A nanobody against a DUF296 domain-containing protein

The surface covered by this nanobody was built mainly from strands of the target, bordered by loops and a bit of helix, and it mixed charged side chains with small hydrophobic ones. The target was a DUF296 domain-containing protein from the Bacteria candidate phyla.

Target sequence: MLKARSGNYLVVRFQDGEALPQGLLELGIRAGAILGGVGMLRDLVLAYWNGEEYVRAPVEEPVELISFQGNFGEREGEIVAHVHAAVAKEGGAALGGHLVEATVHNTAEVIILELPGISMERRPEPSGLAGLYPKETG

Starting nanobody: QVQLVETGGGLVQPGGSLRLSCTASGFTLSEYGVTWYRQAPGKQRELVAVIRAIKNRTNYTDSVRGRFTISRDNTKNMVYLQMNSLKPEDTAVYYCNVDLGDSWGQGTQVTVSS

All structures and effects described here came from computer prediction, and none was measured. Residues are numbered sequentially along each chain, without an antibody numbering scheme. Replacements always refer to the binder, and each mutant was built on and compared with the current lead, the best design up to that point.

Ala53Ile/Arg57His, both in CDR2, was predicted to be helpful. Ile53 kept alanine's backbone hydrogen bond to target Glu101 and added packing against that residue and Val45. His57 traded a salt bridge with target Asp43 for a hydrogen bond and packing, and removed a positive charge near target Arg42. Either change could have contributed, and both entered the current lead.

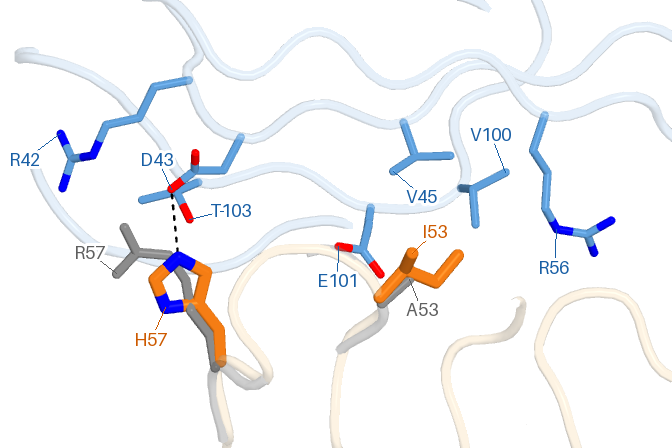
Ala53Ile/Arg57His near target Arg42, Asp43, Val45 and Glu101, with old side chains in gray, new ones in orange and target residues in blue. In every panel, a dashed line is a polar contact in that particular model; some don't hold up in repeat predictions, and the text doesn't count them.

Glu31Leu/His57Ile was predicted to be harmful. Position 31, in CDR1, only grazed target Arg56 with either side chain. Ile57 still lay against target Asp43 but could not hydrogen-bond to it, and binder Arg52 lost its bond to the backbone of target Ala102. These polar losses may explain why the pair fell short.

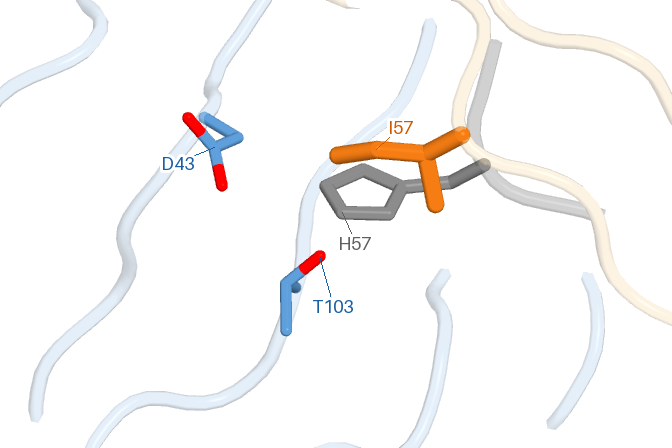
His57Ile beside target Asp43 and Thr103.

Arg52Thr/His57Trp was predicted to be very harmful. In CDR2, Arg52 had formed a salt bridge with target Glu101 and hydrogen bonds to Asp43, Ala102 and Thr103, while His57 had bonded to Asp43. The mutant could not be placed reliably on the target, so its contacts offered no explanation.

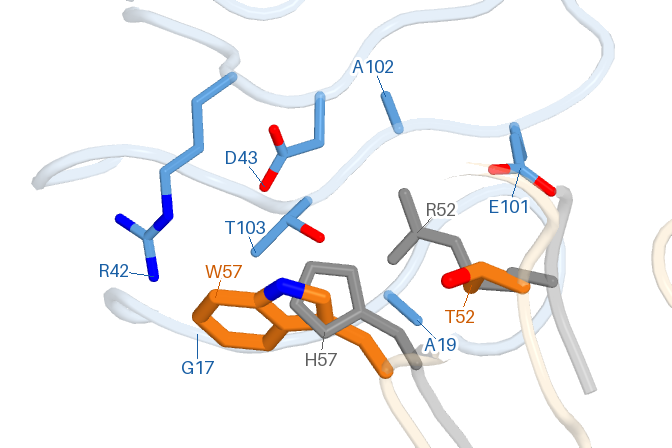
Arg52Thr/His57Trp with target Asp43, Glu101, Ala102 and Thr103.

The conservative pair Ile54Val/Asp99Glu was predicted to be harmful. In CDR2, Ile54 had rested against target Asp43, Leu44, Val45, Pro58 and Glu60, whereas the shorter valine reached only Asp43 and Glu60. Glu99, in CDR3, preserved aspartate's salt bridge to target Arg56, making the lost hydrophobic packing the likelier cause.

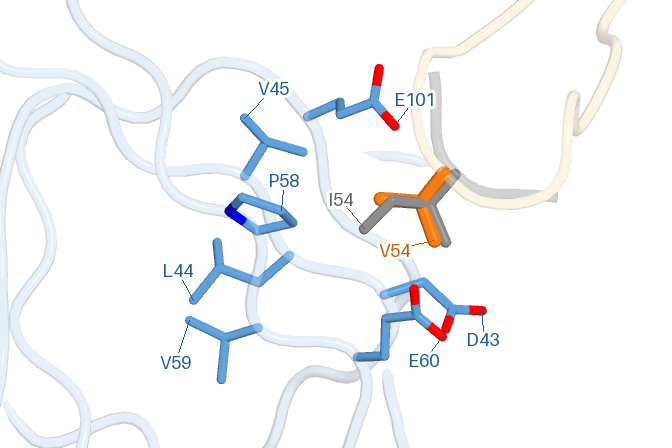
Ile54Val among target Asp43, Leu44, Val45, Pro58 and Glu60.

Asn59Ile, in CDR2, was predicted to be helpful. In the current lead, asparagine had only brushed target Ala19, Gln22 and Glu26, but isoleucine settled against Ala19 and Gln22. That fit apparently outweighed the loss of binder His57's contacts with target Asp43 and binder Arg45's salt bridge to target Glu78. Ile59 was carried forward.

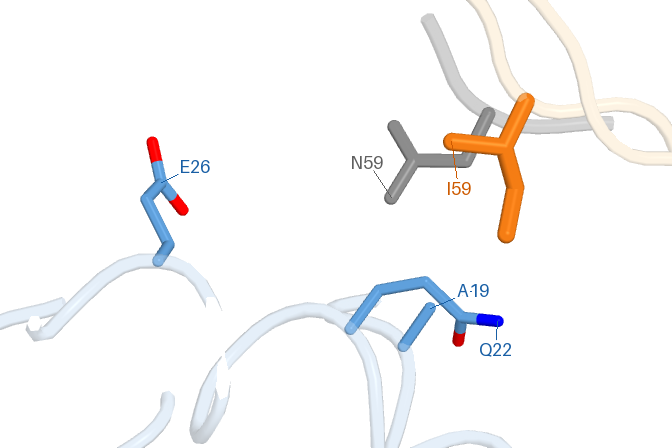
Asn59Ile facing target Ala19, Gln22 and Glu26.

For Arg52Leu/Asp99Ser, the predicted effect was very harmful. Leu52 packed against target Glu101 but made none of arginine's polar bonds. Ser99 gave up the salt bridge to target Arg56 and scarcely reached Val100, which aspartate had leaned on. With both sites weakened together, the blame could not be divided.

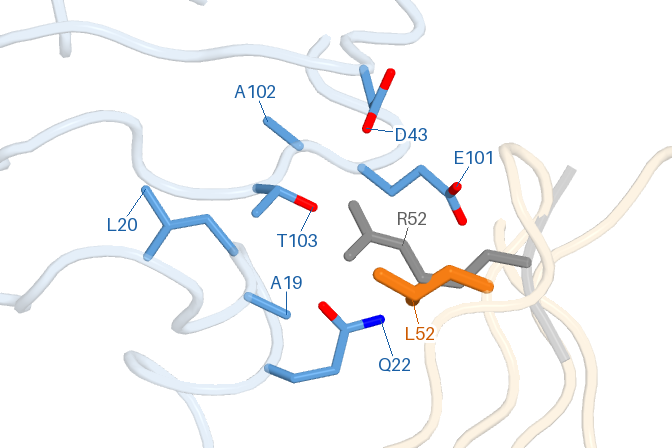
Arg52Leu near target Glu101, Ala102 and Thr103.

Arg52Gly/Leu100Asn was predicted to be harmful. Glycine left position 52 with just a glancing contact to target Glu101. In CDR3, Leu100 had packed against target Tyr54 and His98, whereas Asn100 met Pro21 in a shifted pose. Removing side chains that held separate parts of the surface may have let the binder slide.

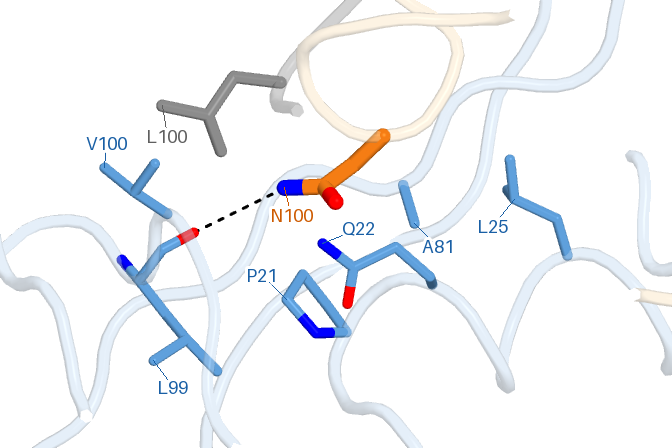
Leu100Asn near target Pro21, Gln22 and Val100, with the old binder laid onto the new pose.

Glu31Gln was predicted to be harmless, with essentially no change. Both side chains sat at the fringe of target Arg56, suggesting that the charge here mattered little. Binder Arg45 regained its salt bridge to target Glu78 without evident benefit, and the current lead stayed as it was.

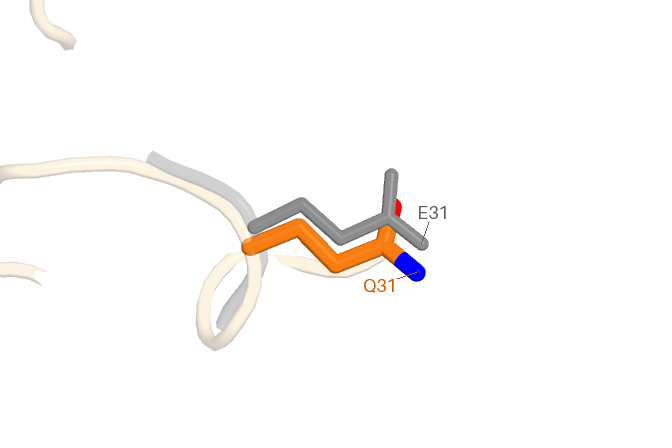
Glu31Gln, with no target residue close enough to be drawn.

Gly33Met/His57Arg/Ser103Gly was predicted to be helpful. His57 had by now only a faint hold on target Asp43 and Thr103. The restored arginine took up a different position from its original one, hydrogen-bonding to target Thr103 and the Gly17 backbone and packing against Ala19. Met33 in CDR1 and Gly103 in CDR3 touched the target only lightly, though binder Gly101 gained a backbone bond to target Arg75 and binder Trp104 met Glu76 and Glu78. All three replacements were kept, with their separate shares unresolved.

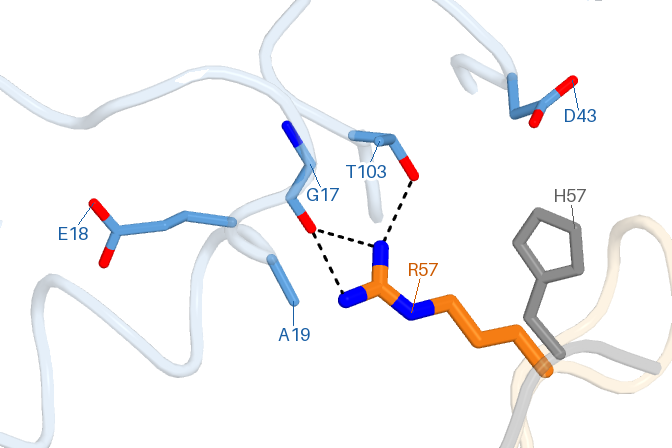
His57Arg alongside target Gly17, Ala19, Asp43 and Thr103.

Met33Gly/Arg52Gly/Ile59Asn was predicted to be harmful. Gly33 lost methionine's light contacts, Gly52 lost arginine's network around target Glu101, and Asn59 no longer packed against target Gln22. Together they probably left this patch underfilled.

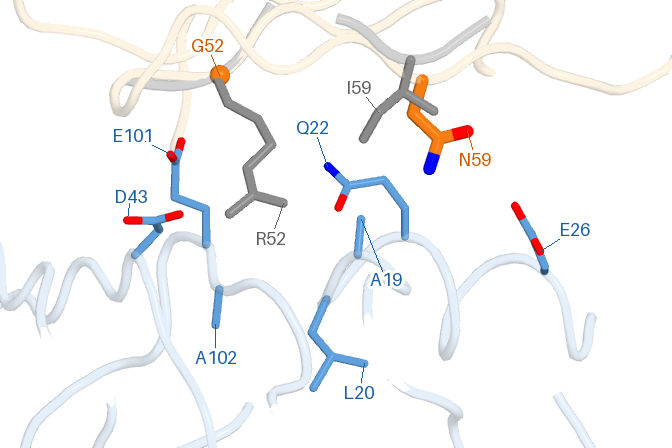
Arg52Gly/Ile59Asn near target Ala19, Gln22, Glu101 and Ala102.

Met33Gln/Gly101Thr was predicted to be harmful. Gln33 hydrogen-bonded to target Gln22 and Glu101, which methionine had merely skimmed, but Thr101 lost glycine's backbone bond to target Arg75. The CDR3 loop may have needed glycine's flexibility, or the new bonds may not have repaid the cost of taking polar groups out of water.

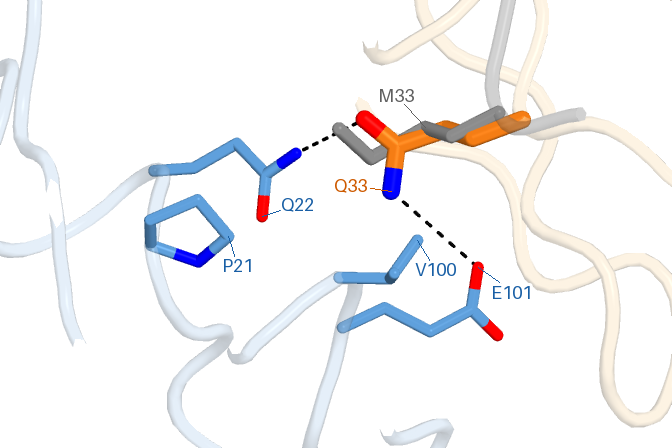
Met33Gln near target Pro21, Gln22, Val100 and Glu101.

The charge reversal Asp99Arg was predicted to be harmful. Aspartate had paired with target Arg56 and packed against Val100, while arginine found no stable partner. As a lone replacement, it gave direct support for an acidic residue opposite that positive charge.

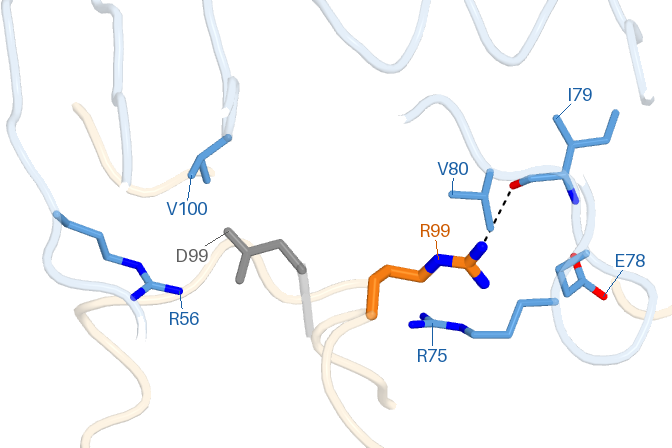
Asp99Arg with target Arg56, Arg75, Glu78 and Val100.

Arg52Ser/Asp99Ser/Gly101Ile was predicted to be very harmful. Ser52 hardly reached target Glu101, Ser99 let go of Arg56 and Val100, and Ile101 lost the backbone bond to Arg75. Binder Ile54 and Leu100 also shed some packing, suggesting that the loosening spread beyond the replaced sites.

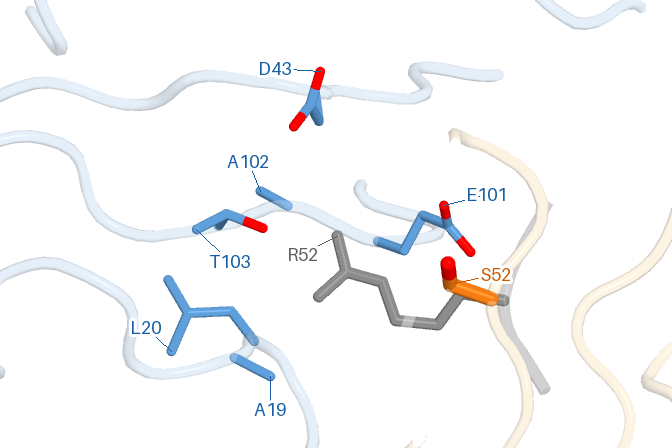
Arg52Ser near target Asp43, Glu101, Ala102 and Thr103.

With Glu31Gly/Tyr32Gly/Asp99Gly, the prediction was very harmful. Target Arg56 had been held by the packing of Tyr32, in CDR1, and the salt bridge from Asp99, with Glu31 at the edge. No dependable pose emerged, so losing that grip and making the loops floppier both remained possible causes.

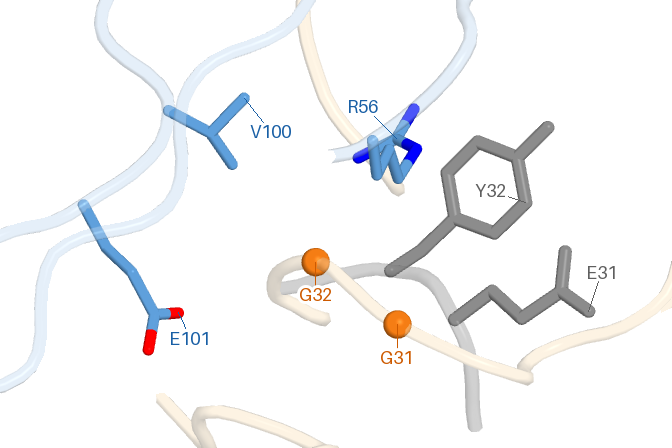
Glu31Gly/Tyr32Gly near target Arg56, Val100 and Glu101, with the mutant laid onto the earlier design's pose.

Glu31Gln/Arg52Phe was predicted to be helpful. Gln31 stayed peripheral, and since it had changed little on an earlier lead, Phe52 was the likely source of the gain. Phenylalanine gave up arginine's salt bridge and hydrogen bonds but packed against target Ala19, Gln22 and Glu101. Its broad ring seemingly filled space that the smaller replacements could not, so a positive charge was not essential here. Both replacements were kept.

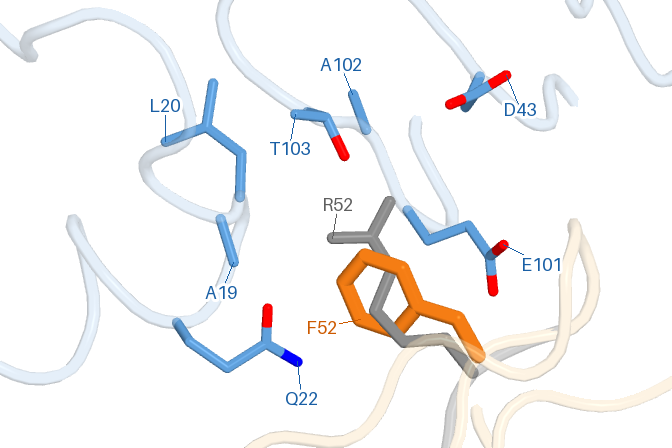
Arg52Phe among target Ala19, Gln22, Glu101 and Ala102.

That mutant was the best design overall, with a confidently modelled interface and a large predicted improvement over the start. It carried Glu31Gln/Gly33Met/Arg52Phe/Ala53Ile/Asn59Ile/Ser103Gly, with position 57 back at arginine.

Final nanobody: QVQLVETGGGLVQPGGSLRLSCTASGFTLSQYMVTWYRQAPGKQRELVAVIFIIKNRTIYTDSVRGRFTISRDNTKNMVYLQMNSLKPEDTAVYYCNVDLGDGWGQGTQVTVSS

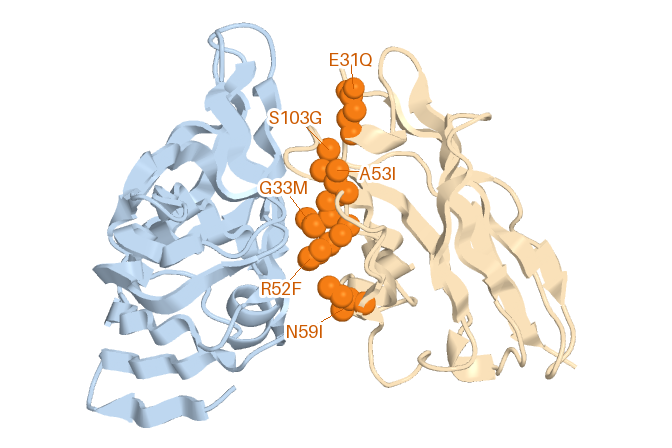
The final complex, with the target in pale blue, the binder in pale orange and side chains that differ from the start as orange spheres.

For this target, the predictions favored a bulky, largely hydrophobic CDR2. Binder Phe52 and Ile59 covered target Ala19 and Gln22, Ile53 met Val45 and Glu101, and Ile54 reached Leu44, Val45 and Pro58. Polar contacts surrounded this core, from binder Lys55 to target Asp43 and from binder Arg57 to target Gly17 and Thr103. On the CDR3 side, the favored arrangement was an acidic residue at 99 facing target Arg56, supported by binder Tyr32, with leucine at 100 against target Tyr54 and His98 and glycine at 101 beside target Arg75. Position 31 tolerated glutamate or glutamine.

The predictions argued most directly against a positive charge at binder position 99. They also disfavored small side chains at 52, a shorter one at 54, a polar one at 100 and branched ones at 101, although those were only tried alongside other replacements.